# Substitutions in a minibinder against a probable phosphoglycerate mutase

The target was a probable phosphoglycerate mutase.

Target sequence: MMKADLFFDGAAKGNPGPAGYGFVLKTEKRDIEGYGYLGQTTNNVAEYYGLIKGLERALQEGITELSIYADSQLVVRQIKGEYKVKAPHLKPLFNKACELLKKFERVNIFFVGREKNKDADRLANLAIKEGISGSGGRWLQMEPEESPGPEEQGAG

Starting binder sequence: QPDASADDPEVLAAMQRVARRIARHLRRERERRARRVARRFYRRYGLAMLIFLPKDAREMPIMFTFYRRLPDGRPQIEYVAEVPPDAQ

Predicted starting complex, target first:
């Protein structure tokens, strides 16, 4: 029986904007930190990635009992079943998180104030800083310029 | 095409498939082909993409943000996909 505490957070600089996630997994032996750059997305998507990546790491470490802490009321209440997930872009992430949660023998999730989640917040912002400042790659926007007008389609 | 949504399993699967196909092209440095695939997807579903291609895409995921433009020009995110290096 292996116990751990998971703290997670997500950050985004705009809606959409540069975004990242962070987590701290505190085990009996050591603290494990994770973070990652997500490209352009929203804060709520980043929050869900922090949860998912933290859960995946906890499973990799053999954790069977997990207490989870976050400062996102939305994510905490959605995971507890108190709020319905209506946004189409969040539903696949919610479903993935629920799939992972079922693999633990015991799981609880708690809301905490931001002051209790500073390390996960720092890691999420570090992910953004590294993604922007040249440890990352490049952006490709694949949106056709405005829809072609009738003359463009038939002008030949 | 204006109503394509991640709530529709067929649309969700299509976004996941096209992300994997575009990621394969980008990892092979075939950006022109990737853009052609994305353009066809946009014509069918009305969804554009913003892609983050990491420097070491062979070891890191390529991130995809699918979105549509609202009438006022703001982007509305429909789905975020991750394509890990082993998804070829």

All structures and binding effects described here were predicted by computation, not measured.

## 1. F52Y/K55P/E82D

The main finding for F52Y/K55P/E82D was that predicted binding stayed about the same. Binder Y52 kept the phenylalanine's contacts with target Y37 and W139, P55 still lay against target G136, and D82 preserved the salt bridge to target K53. The starting sequence remained the working design.

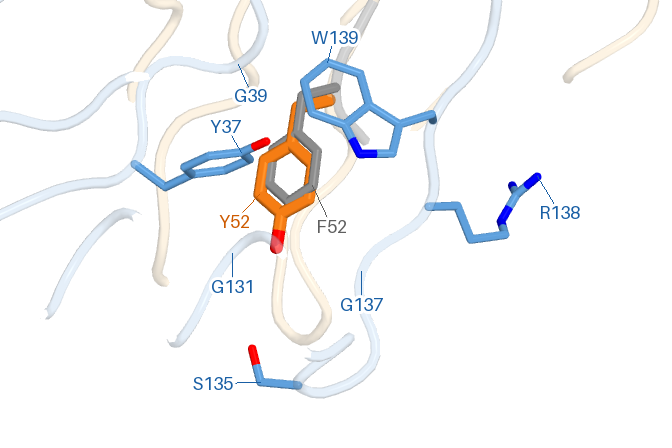
F52Y beside target Y37, G137 and W139, with the old side chain gray, the new one orange and target residues blue. Dashes in these pictures mark polar contacts in a single prediction; the text follows the consensus of the predictions, so the two can differ.

## 2. L53Y/P54L

When L53Y/P54L was introduced, predicted binding weakened. Binder L53 had formed a backbone hydrogen bond with target R138 and rested against target L140, while P54 only grazed target G137. Tyrosine may have been too bulky here, but the variant could not be placed reliably and was dropped.

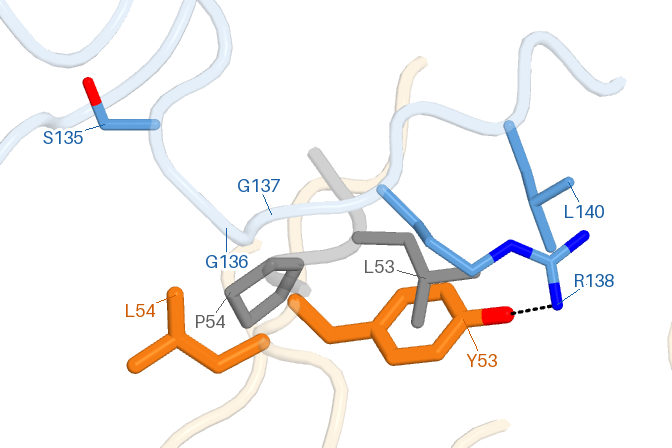
L53Y/P54L near target G137, R138 and L140.

## 3. L53Y/P54L/E82I

L53Y/P54L/E82I counted as a loss for predicted binding. It repeated the previous pair and also removed the carboxylate that had paired with target K53. No dependable complex emerged, and because the pair was already unfavorable, the cost of E82I remained unknown.

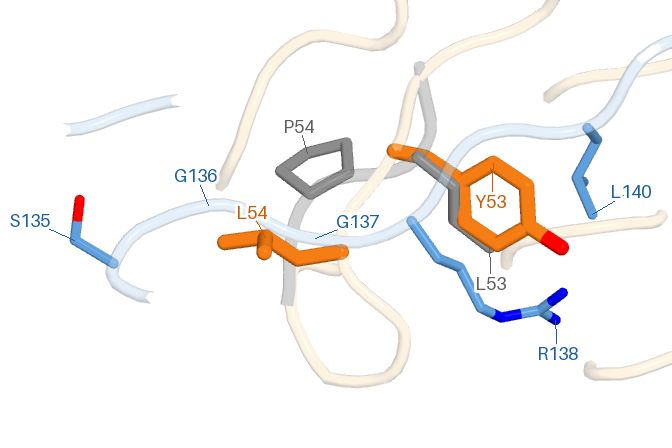
L53Y/P54L overlaid on the earlier design's pose, near target G137, R138 and L140.

## 4. A6M/I51H/R69A

Relative to the working design, A6M/I51H/R69A seemed to disfavor the modeled complex. Binder I51 had paired its backbone with target L140 and packed against target M142, R69 had formed a salt bridge with target E143, and A6 had scarcely reached target P88. The new arrangement was uncertain, but losing either the aliphatic contact or the charge pair could explain the decline.

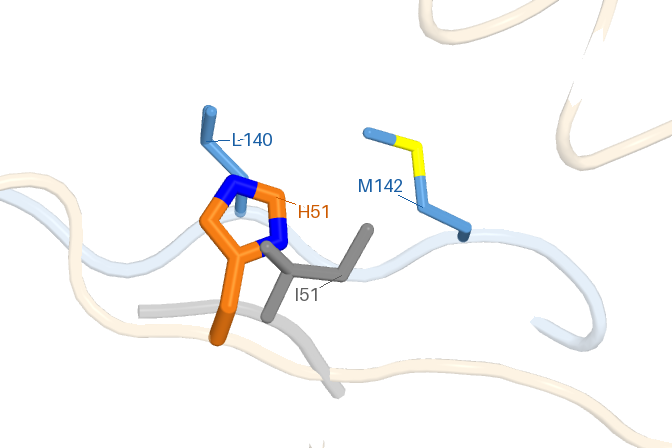
I51H beside target L140 and M142.

## 5. I51V/F52R/L53F

Modeling suggested that I51V/F52R/L53F loosened binding, and gave no trustworthy pose. In the working design, binder I51 and L53 met target M142 and L140, while F52 lay against target Y37 and W139. Resizing both aliphatic residues and placing a charge between them may have disturbed this largely nonpolar fit.

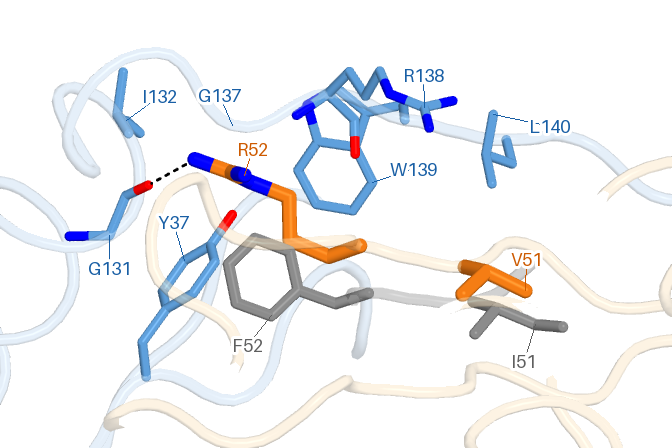
I51V/F52R near target Y37, R138, W139 and L140.

## 6. R35K/A38E

The key result for R35K/A38E was a weaker predicted interaction. Both residues, in the binder's second helix, had touched target M142, and R35 had hydrogen-bonded to the backbone of target Q141. Lysine might not reproduce that bond, and glutamate might suit the methionine poorly, although no reliable structure supported either reading.

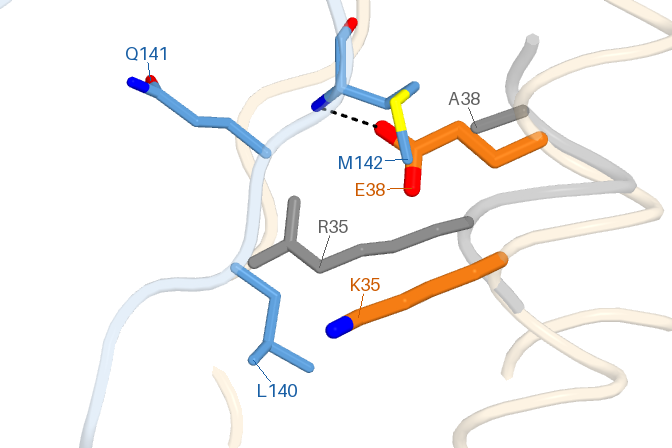
R35K/A38E beside target L140, Q141 and M142.

## 7. R69I/V80S

With R69I/V80S in the binder, predicted binding declined and the pose became uncertain. Isoleucine could not replace the salt bridge from binder R69 to target E143. On the third strand, serine offered less nonpolar surface than V80, which had nestled against target T41, V45 and Y49. Either change could have been responsible.

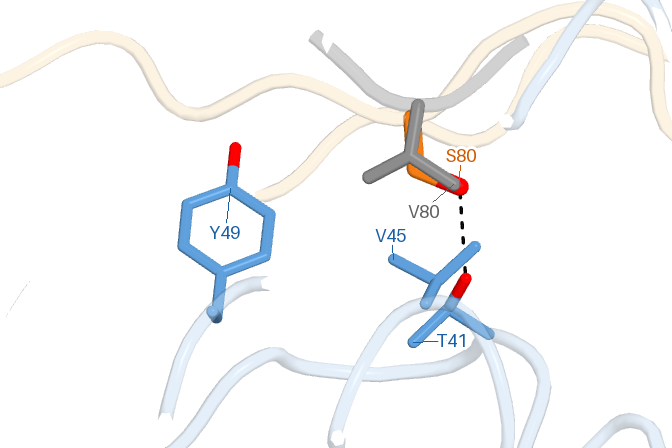
V80S beside target T41, V45 and Y49.

## 8. P61S/P75K

P61S/P75K counted as a gain for predicted binding and became the working design. On the binder's third strand, P75 had rested on target P16, whereas K75 hydrogen-bonded to target Q141, a partner that binder Y67 gave up. Loop position 61 made no lasting target contact in either form. The lysine was thus the likelier contributor, although it was not tested alone.

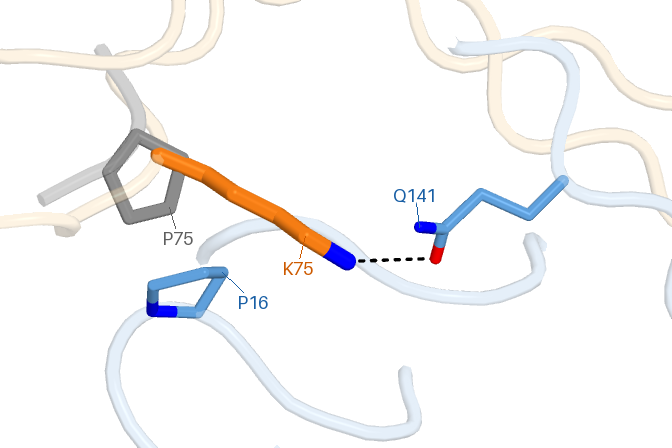
P75K beside target P16 and Q141.

## 9. L12V/A38V

Against the new working design, L12V/A38V appeared to disfavor complex formation in the prediction. Binder L12, in the first helix, had contacted target P92, and A38 had contacted target M142. Valine may have been too short at the first site and too broad at the second, and it also suits helices poorly. The variant's own contacts could not be established.

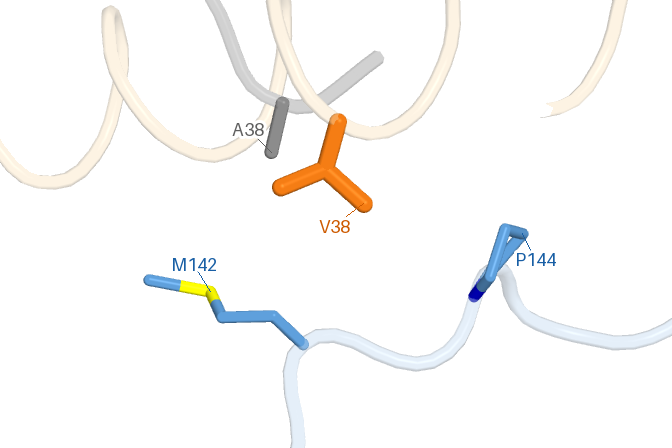
A38V beside target M142 and P144.

## 10. A38L/F52Q

The calculations suggested that A38L/F52Q greatly loosened binding, leaving no credible pose. Glutamine removed the binder's aromatic ring from target Y37 and W139, while leucine added bulk beside target M142. Each enlargement of A38 had accompanied a decline, hinting at limited room, though always alongside another substitution.

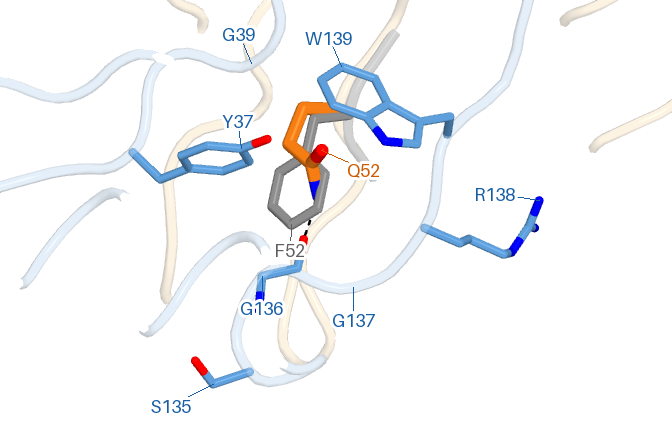
F52Q near target Y37, G137 and W139.

## 11. A6I/R43N/Y67N

The central point about A6I/R43N/Y67N was that it weakened the predicted interaction. Binder Y67 had packed against and hydrogen-bonded to target E143. The shorter N67 did neither, and the salt bridge from binder R69 to the same glutamate also disappeared. Position 6 moved from target P92 to P88, and position 43 stayed out of the interface, so the lost hold on target E143 was the most plausible cause.

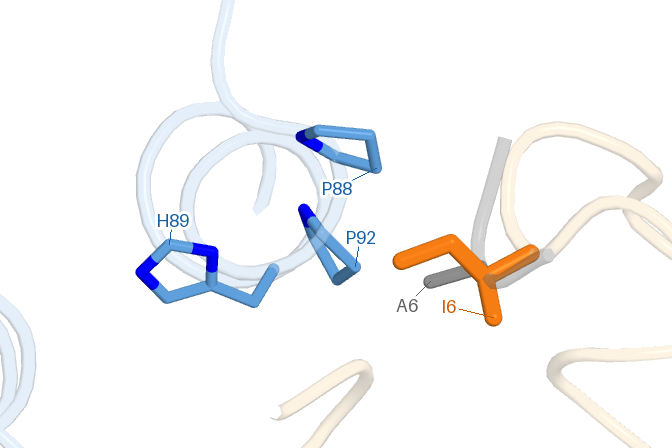
A6I near target P88, H89 and P92.

## 12. L26Y/L53I/I77V

When L26Y/L53I/I77V was introduced, predicted binding improved, and all three substitutions were carried forward. Binder Y26 reached target M142 as well as L140. I53 kept the backbone bond to target R138 and added packing against it. V77 exchanged target T41 for T42 and gained a backbone hydrogen bond to target H89. Together with a new backbone bond between binder K55 and target G136, these gains apparently outweighed contacts lost by binder L12 and R35.

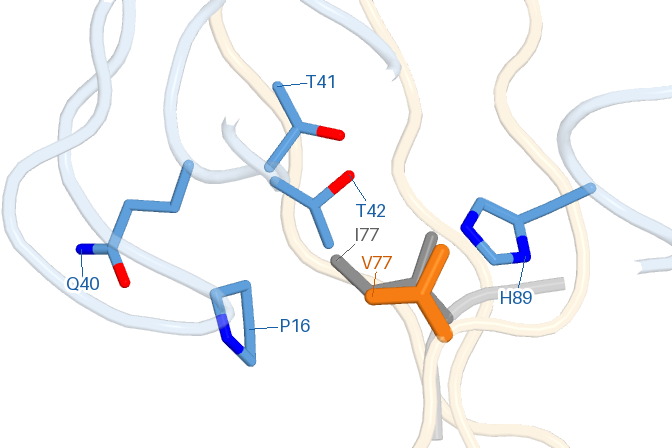
I77V among target P16, T41, T42 and H89.

## 13. D3A/F52S

Relative to the working design, D3A/F52S seemed to favor the modeled complex, and it was adopted. Binder position 3 made no persistent contact. F52 had spread across target Y37, G39 and G136 to W139, whereas S52 touched target W139 and hydrogen-bonded to target Q141.

The pose also shifted, moving the strand pairing by two residues: binder I51 now bonded to the backbone of target M142, and I53 to that of target L140. Binder A38 moved from target M142 to P144, and binder E31 lost its salt bridge with target R138. The small serine may have permitted a register that larger side chains did not favor.

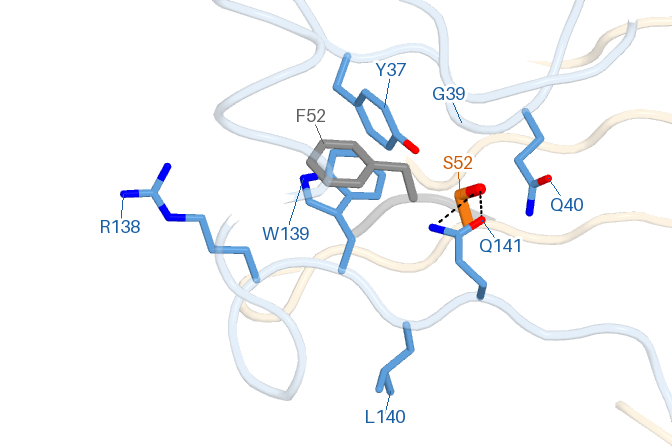
F52S near target Y37, W139 and Q141.

## 14. S5D/A81D/Q88R

The modeled complex suggested that S5D/A81D/Q88R tightened binding, and this variant became the working design. Binder D5 and R88 had no stable target partners, and D81, like the alanine before it, only brushed target Y49. Binder M63 gained packing against that tyrosine, but the substituted residues' own contacts did not explain the improvement.

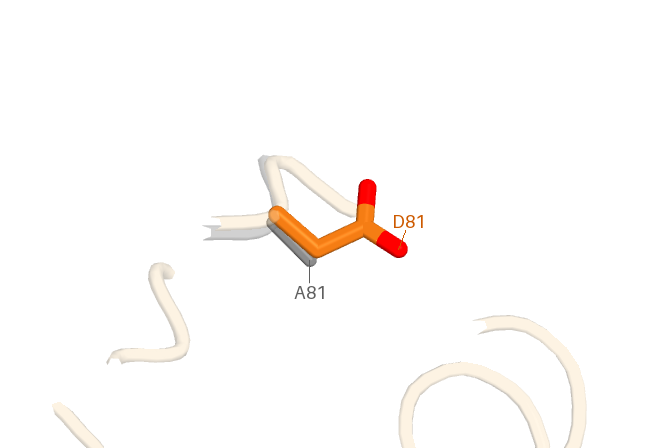
A81D, with no target residue near enough to be drawn.

## 15. I51V/I53E/E78V

The main finding for I51V/I53E/E78V was a weaker predicted interaction. Binder I53 had packed against target L140 and M142, but E53 made only glancing contacts and lost the backbone bond. V51 paired with target L140 instead of M142, while V78 kept the backbone bond to target H89. A charge facing nonpolar residues probably unsettled the strand, perhaps aided by the shorter valine at 51.

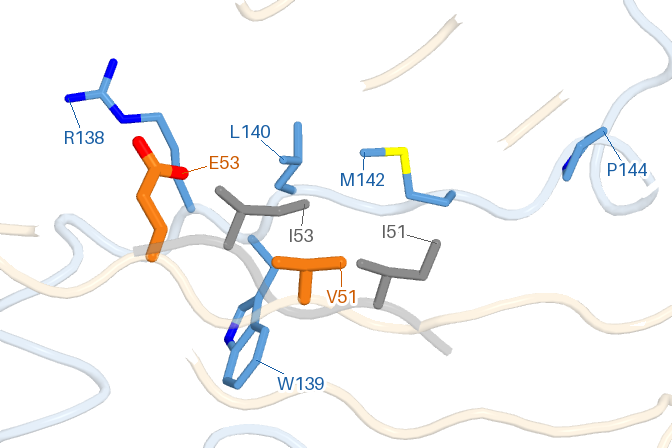
I51V/I53E near target R138, L140, M142 and P144.

## 16. M49L/L50Y/S52F

With M49L/L50Y/S52F in the binder, predicted binding weakened. The pose shifted toward the earlier arrangement: F52 again covered target Y37 and G136 to W139, and L49 made a backbone bond with target M142, which M49 had only skimmed. Y50 lacked the leucine's contacts with target P16 and E143, and binder K75 lost its salt bridge to target E143. This was consistent with serine supporting the newer register, and the variant was not kept.

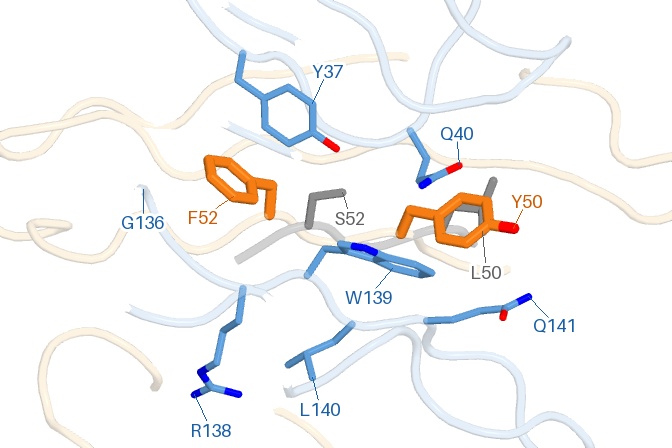
L50Y/S52F near target Y37, Q40, W139 and Q141.

## The best design and what the target favored

The best design was variant 14, which carried D3A/S5D/L26Y/F52S/L53I/P61S/P75K/I77V/A81D/Q88R. It was predicted to bind far better than the starting design, with a confidently modeled interface.

Final binder sequence: QPAADADDPEVLAAMQRVARRIARHYRRERERRARRVARRFYRRYGLAMLISIPKDAREMSIMFTFYRRLPDGRKQVEYVDEVPPDAR

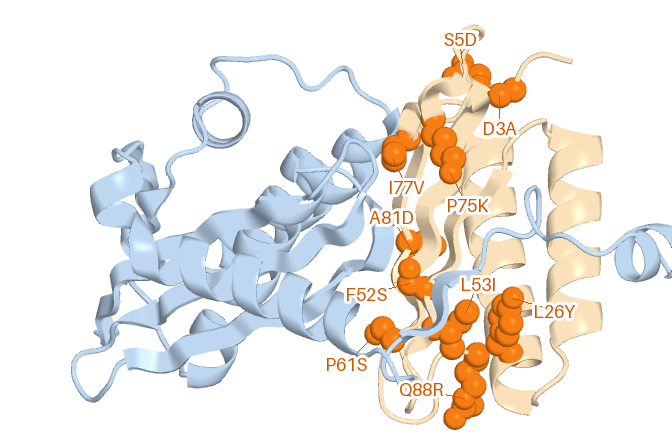
The whole final complex, with the target pale blue, the binder pale orange and side chains that differ from the start as orange spheres.

The predictions favored a binder strand paired with the backbone of target R138, L140 and M142. Along it, they favored isoleucines at 51 and 53 against target L140, M142 and P144, leucine at 50, and a small hydrogen-bonding serine at 52. In the neighboring helix, alanine at 38 fared better than anything larger.

Elsewhere, the favored design met target E143 and E146 with binder Y67, K75 and R69, and target K53 with an acidic residue at 82. Compact valines at 77 and 80 covered target P16 and V45.

The predictions disfavored variants with aromatic or acidic residues at 53, valine or histidine at 51, arginine or glutamine at 52, asparagine at 67, an uncharged residue at 69, or serine at 80. Because substitutions were always tested in combination, each of these preferences remained an inference.